Nanobody substitutions against a DUF2384 domain-containing protein

The target was a DUF2384 domain-containing protein from a Saprospiraceae bacterium.

Target sequence: MVSNKQLIAAVEDQDVMRLVDIARKGLLYSTFEVLASYLAFTQNEWSHFLNTTVRTLQRYKKDKKPLPQPISERIIQIQMIYQLGLDVFDDQASFDQWLNMKSIALGGRKPKDLLDSSFGIEVVKDELNRIEYGLFA

Starting nanobody, numbered sequentially along the chain: QVQLVETGGGLVQPGGSLKLSCAASGSTFGIYTSGWYRQAPGKQRELVATMKRSGRTTSEDSVKGRFTISRDNAKNTVYLQMNSLKPEDTAVYYCNARVYGGKEKDYWGQGTQVTVSS

All structures and changes in binding described here were computed, and none was checked by experiment.

Trial 1. S54K/E104Y made predicted binding much weaker. In CDR2, the binder's Ser54 had hydrogen-bonded to target Asp87, whereas lysine only rested against it. In CDR3, Tyr104 removed a negative charge near target Asp91, touched Gln92 and Ala93, and hydrogen-bonded to Asp96, but lost the glutamate's bond to the Gln92 backbone. The lost hydrogen bonds may have outweighed the gains, and the starting design remained the parent sequence.

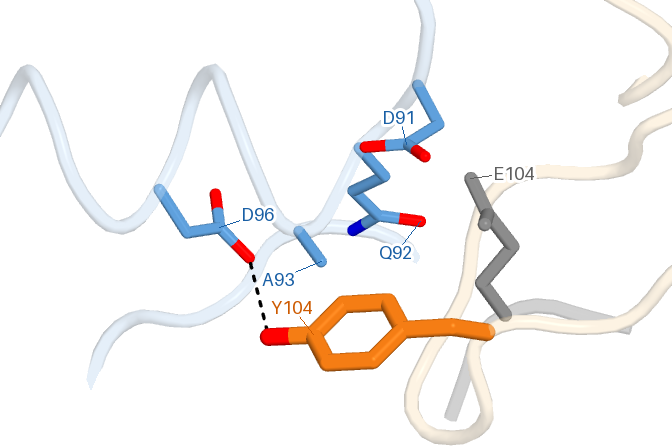
E104Y is shown with target Asp91, Gln92, Ala93 and Asp96, with the old side chain in gray, the new one in orange and the target's residues in blue. Dashes in these pictures mark polar contacts in a single prediction; only those that persist from model to model count as bonds in the text.

Trial 2. S34T/K103T was computed to be strongly unfavorable and was dropped. Neither the binder's Ser34 in CDR1 nor its Lys103 in CDR3 had made a lasting contact with the target, yet the variant could not be placed reliably. The contacts did not explain this result.

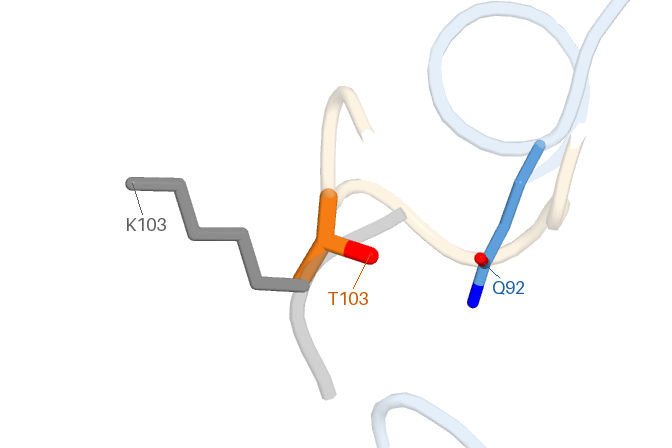
K103T is shown near target Gln92, with the variant laid onto the earlier design's pose.

Trial 3. G30I/Y100F underperformed by a wide margin in silico and was discarded. The binder's Tyr100, in CDR3, had lain against target Tyr38, Leu39, Tyr82, Leu86 and Gln92 while hydrogen-bonding to Gln79 and Gln83. Phenylalanine kept the ring without its polar group, and isoleucine added bulk at CDR1 Gly30, which had made no regular contact. Either could have mattered, as the variant had no dependable binding geometry to inspect.

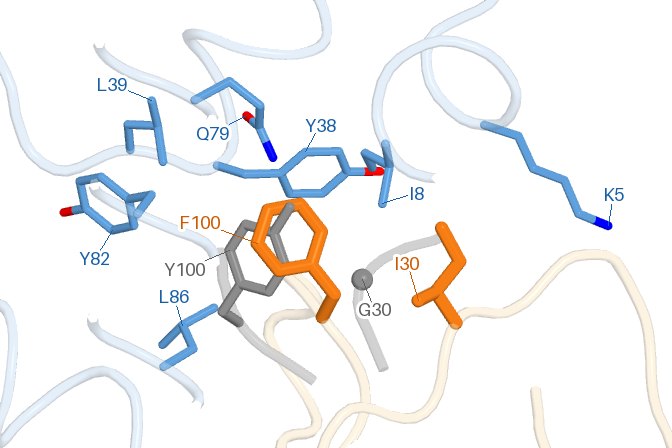
Y100F and G30I are shown with target residues including Ile8, Tyr38, Gln79, Tyr82 and Leu86.

Trial 4. R53I/R98Q was predicted to be very harmful and was not kept. Isoleucine in CDR2 still touched target Glu12, and reached Gln83 and Asp87, but could not form the salt bridge that Arg53 had made with Glu12. In CDR3, Gln98 preserved the arginine's hydrogen bond to the target's Asp90 backbone. The nanobody also moved, and its Tyr32 lost contact with target Asp91 and the Gln92 backbone. The missing salt bridge plausibly contributed.

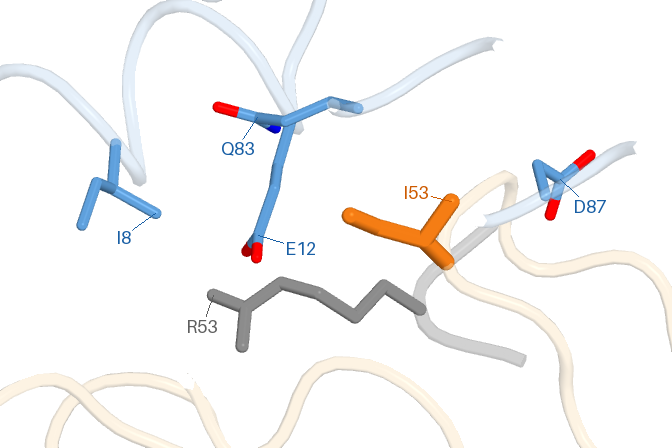
R53I is shown with target Ile8, Glu12, Gln83 and Asp87.

Trial 5. With F29P/Y32G, predicted binding was far weaker, so the parent sequence stood. In CDR1, Phe29 had covered target Asn4, Ile8 and Tyr38, while Tyr32 had leaned on Leu86 and Asp91 and hydrogen-bonded to the Gln92 backbone. The variant found no reliable placement. Removing both rings probably cost contact surface, and proline and glycine may also have altered the loop's shape.

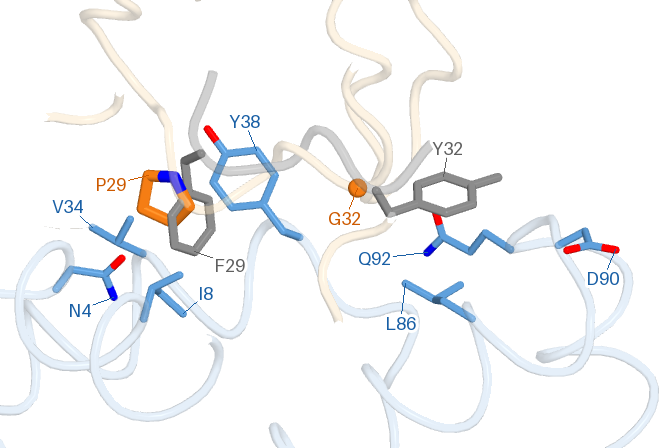
F29P and Y32G are shown with target residues including Asn4, Ile8, Tyr38, Leu86 and Gln92.

Trial 6. F29Y/Y32F/R56H/G101F was computed to be highly unfavorable and was set aside. It added a hydroxyl at binder position 29 and removed the one at 32. Histidine, usually neutral, replaced the CDR2 arginine that had formed salt bridges with target Asp87 and Glu132, and a bulky ring replaced the CDR3 glycine whose backbone had bonded to Gln92. The modelled complex was too uncertain to separate these effects.

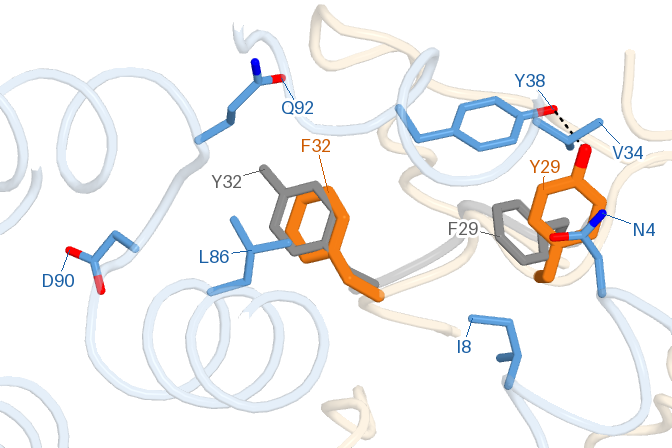
F29Y and Y32F are shown with target residues including Ile8, Tyr38, Leu86 and Gln92.

Trial 7. F29V/T33K outperformed the parent sequence in silico. The smaller Val29 kept contact with target Ile8 and added Lys5, giving up Asn4 and Tyr38. Also in CDR1, Lys33 hydrogen-bonded to the backbone of target Asp90, where threonine had held nothing. The binder's Arg98 switched from that backbone to a salt bridge with Asp91, and its Lys52 exchanged the Asp90 backbone for that of Asp87. Extra positive charge probably suited this acidic loop, although neither substitution was tested alone. The variant became the parent sequence.

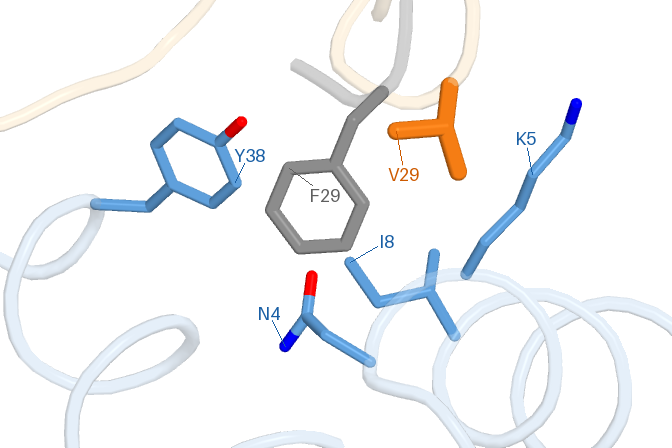
F29V is shown with target Asn4, Lys5, Ile8 and Tyr38.

Trial 8. V29I/Y32N/Y100L/G102D gave weaker predicted binding and was not carried forward. The binder's Ile29 added contacts with target Asn4 and Tyr38, but Asn32 retained only Leu86, and Leu100 lost Leu39, Tyr82 and the hydrogen bond to Gln79. Asp102 gave up the glycine's backbone bond to target Ser37. The links from binder Lys33 to Asp90 and from Arg98 to Asp91 also disappeared, so the added packing apparently did not make up for a broad loss of polar contacts.

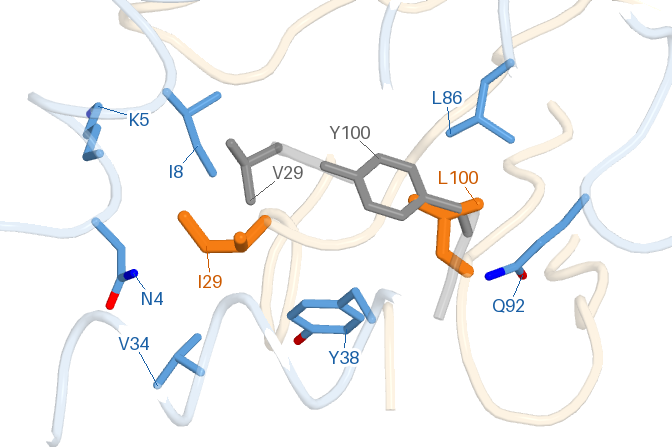
Y100L and V29I are shown with target residues including Lys5, Ile8, Tyr38, Leu86 and Gln92.

Trial 9. R56G/G102I was predicted to be harmful, leaving the parent sequence unchanged. Glycine erased the salt bridges from binder Arg56 to target Asp87 and Glu132, along with its contact with Phe136. The nearby binder Lys52 lost its bonds to the Leu86 and Phe89 backbones. Ile102 merely grazed target Ser37, Tyr38 and Leu39, without the backbone bond to Ser37. Taking a positive charge away from acidic partners was a likely cost.

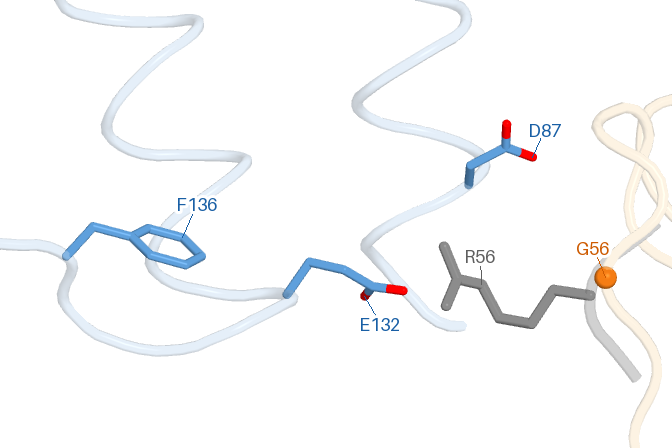
R56G is shown with target Asp87, Glu132 and Phe136.

Trial 10. K52Q/E104S underperformed badly in silico and was rejected. In CDR2, Lys52 had hydrogen-bonded to the backbones of target Leu86, Asp87 and Phe89, where a helix gives way to a loop. Exposed carbonyl oxygens at a helix end suit lysine's charged tip, and the shorter, neutral glutamine hardly reached these residues. Ser104 lost hold of target Gln92, while the binder's Arg56 salt bridge to Asp87 and Gly102 bond to Ser37 also went. Losing the lysine may have loosened the surrounding interface.

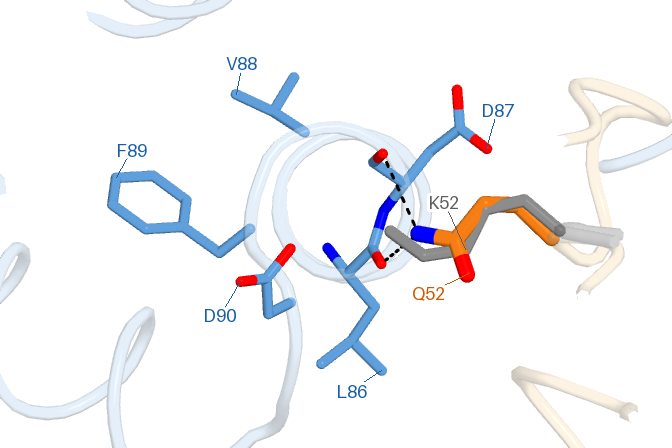
K52Q is shown with target Leu86, Asp87, Val88, Phe89 and Asp90.

Trial 11. Y32L/V99I made predicted binding much weaker and was dropped. Leucine could offer a nonpolar surface to target Leu86, but could not reproduce the hydrogen bond from binder Tyr32 to the Gln92 backbone. Val99, in CDR3, had only brushed Gln92. The tyrosine therefore seemed the likelier loss, though the variant gave no trustworthy complex in which to check.

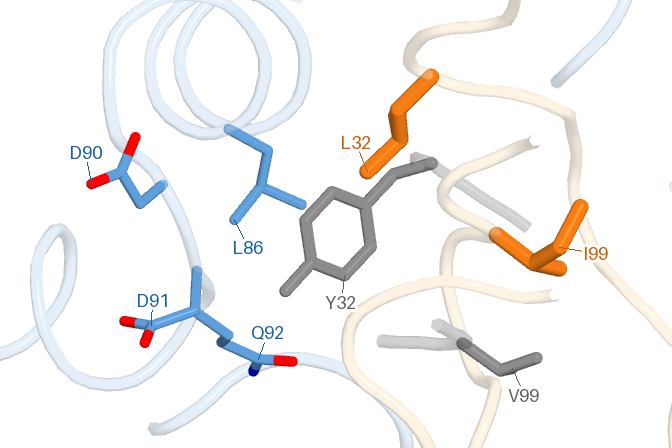
Y32L and V99I are shown with target Leu86, Asp90, Asp91 and Gln92.

Trial 12. K52Y/R98N was computed to be very unfavorable, and the parent sequence was retained. Both substitutions removed a positive charge from the binder: Lys52 had engaged the backbone at the target's helix end, and Arg98 had formed a salt bridge with Asp91. No convincing arrangement emerged, consistent with neutral side chains being poor replacements beside this acidic stretch.

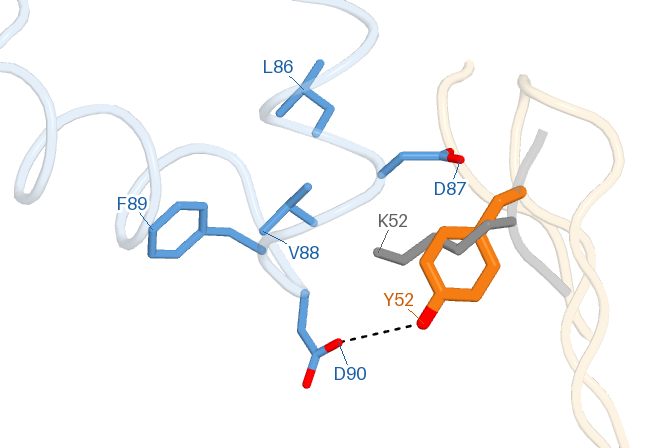
K52Y is shown with target Leu86, Asp87, Val88, Phe89 and Asp90.

Trial 13. V29E/R56W underperformed in silico and was not adopted. The binder's Glu29 kept the valine's contacts with target Lys5 and Ile8 and added a hydrogen bond to Tyr38. Trp56, however, made no lasting contact, forfeiting the salt bridges to target Asp87 and Glu132. A large ring did no more there than glycine had, which suggested that position 56 needed charge more than size.

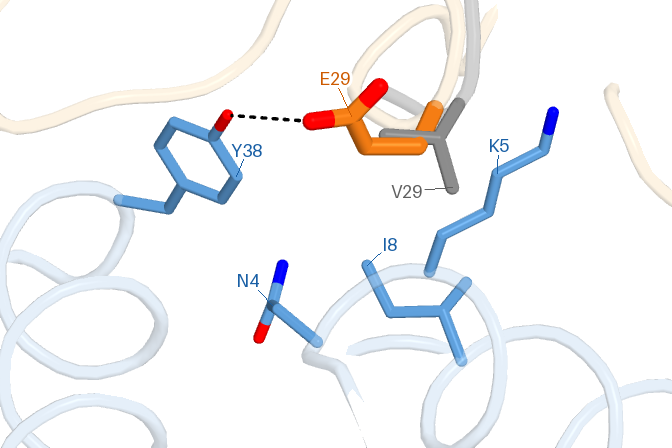
V29E is shown with target Asn4, Lys5, Ile8 and Tyr38.

Trial 14. Y100H/G102K was predicted to be helpful. The binder's His100 stayed against target Tyr38, Leu86 and Gln92, lost Leu39, Tyr82 and the bond to Gln79, and gained a hydrogen bond to the Tyr38 backbone. Lys102 only skimmed target Ser37, Ala40 and Gln92, without the glycine's bond to Ser37. Histidine's compact ring with a polar nitrogen may have suited the site, but the contacts did not fully explain the gain or assign it to either substitution. This variant became the parent sequence.

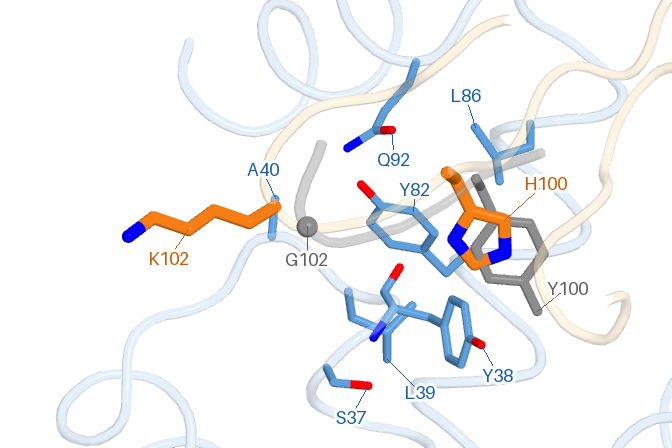
Y100H and G102K are shown with target residues including Ser37, Tyr38, Tyr82, Leu86 and Gln92.

Trial 15. Y32V/G101W was predicted to be severely harmful and was discarded. Valine lacked the reach and hydroxyl of binder Tyr32. Gly101 had come close enough for its backbone to hydrogen-bond with target Tyr38 and Gln92, which probably left little room for tryptophan. The variant's position on the target was uncertain, so both explanations remained inferences.

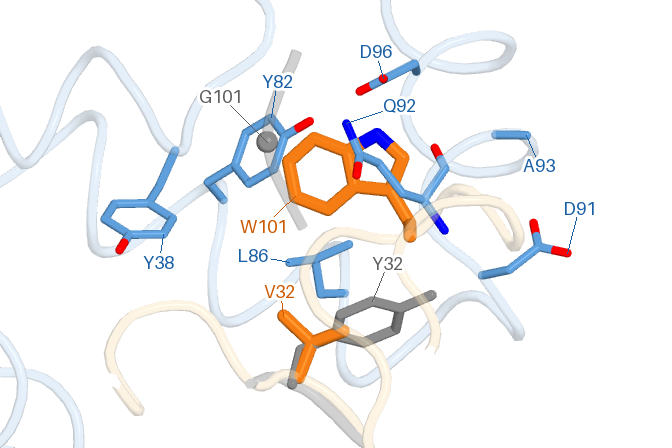
G101W and Y32V are shown with target residues including Tyr38, Leu86, Asp91 and Gln92, with the variant laid onto the earlier design's pose.

Trial 16. For G30L/K33V/H100L/E104G, predicted binding was far weaker, and the parent sequence stayed. The binder's Leu30 gained contact with target Tyr38, but Val33 lost the bond to the Asp90 backbone, Leu100 lost the bond to the Tyr38 backbone, and both Leu100 and Gly104 let go of Gln92. The nanobody settled differently, pulling its Tyr32 away from target Leu86, Asp91 and Gln92. Nonpolar replacements seemed unable to hold an interface so reliant on hydrogen bonds.

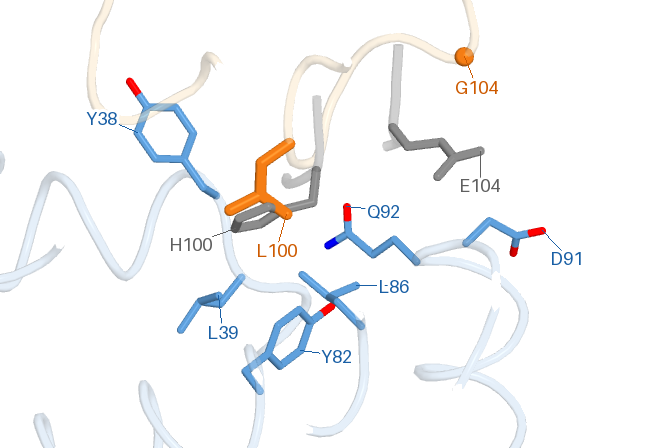
H100L and E104G are shown with target residues including Tyr38, Leu86, Asp91 and Gln92.

Trial 17. G30R/S34T/R56K/E104P was computed to be favorable and became the parent sequence. The binder's Arg30 lay against target Tyr38, and Lys56 preserved the salt bridges to Asp87 and Glu132, though not the arginine's bond to the Asp87 backbone. Pro104 gave up the bond to the Gln92 backbone but still touched that residue, and removed the negative charge near Asp91. Binder His100 lost its own Gln92 contact. Thr34 stayed off the target, and its presence here showed that it could be tolerated despite trial 2. Added packing and reduced repulsion may both have helped, but no substitution was isolated.

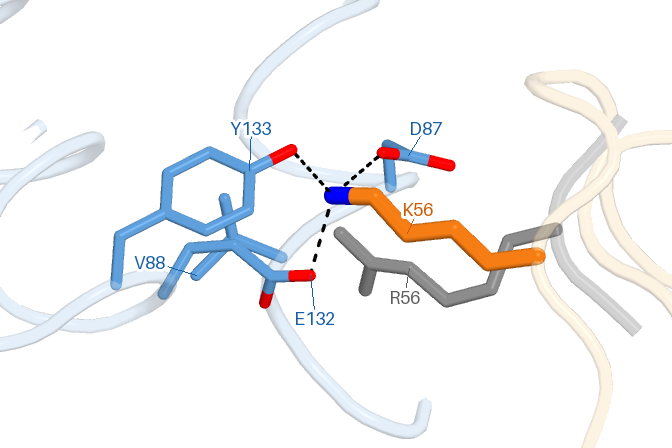
R56K is shown with target Asp87, Val88, Glu132 and Tyr133.

The best design overall was the one from trial 17, carrying F29V/G30R/T33K/S34T/R56K/Y100H/G102K/E104P. Its predicted binding was much stronger than that of the starting nanobody, and its interface was modelled with confidence.

Final sequence: QVQLVETGGGLVQPGGSLKLSCAASGSTVRIYKTGWYRQAPGKQRELVATMKRSGKTTSEDSVKGRFTISRDNAKNTVYLQMNSLKPEDTAVYYCNARVHGKKPKDYWGQGTQVTVSS

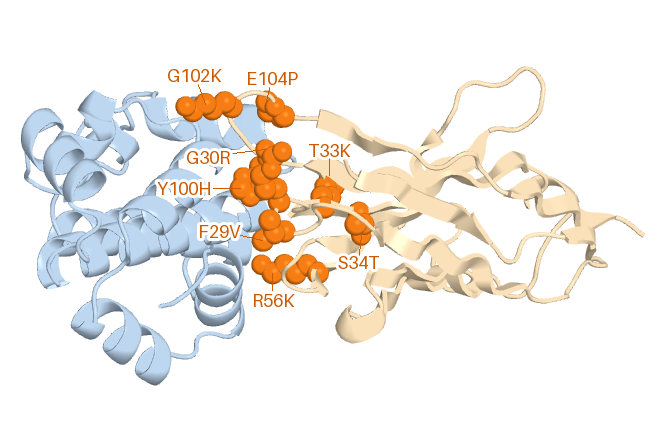
The whole final complex is shown with the target in pale blue, the binder in pale orange and the side chains that differ from the start as orange spheres.

The predictions favored a binder that met the target's acidic residues and exposed backbone with positive charges. These were Lys52 at the backbone of target Leu86, Asp87 and Phe89, Lys33 at the Asp90 backbone, Arg53 at Glu12, Arg98 at Asp91, and lysine or arginine at position 56 between Asp87 and Glu132. A small hydrogen-bonding serine at binder position 54 also engaged Asp87.

Around target Tyr38, Leu86 and Gln92, the predictions favored rings that could both pack and hydrogen-bond, namely binder Tyr32 and His100, with glycine at 101 allowing a close backbone approach. The better designs also placed a compact valine at 29 against target Lys5 and Ile8, an arginine at 30 along Tyr38, and a proline at 104 that touched Gln92 without bringing a negative charge near Asp91.

The changes to avoid, by these predictions, were neutralizing the binder's positive contact residues, replacing Tyr32, enlarging Gly101 and putting a purely nonpolar side chain at 100. Because every trial combined substitutions, these preferences were inferred from groups of changes, with the most repeated support for tyrosine at 32 and a positive charge at 56.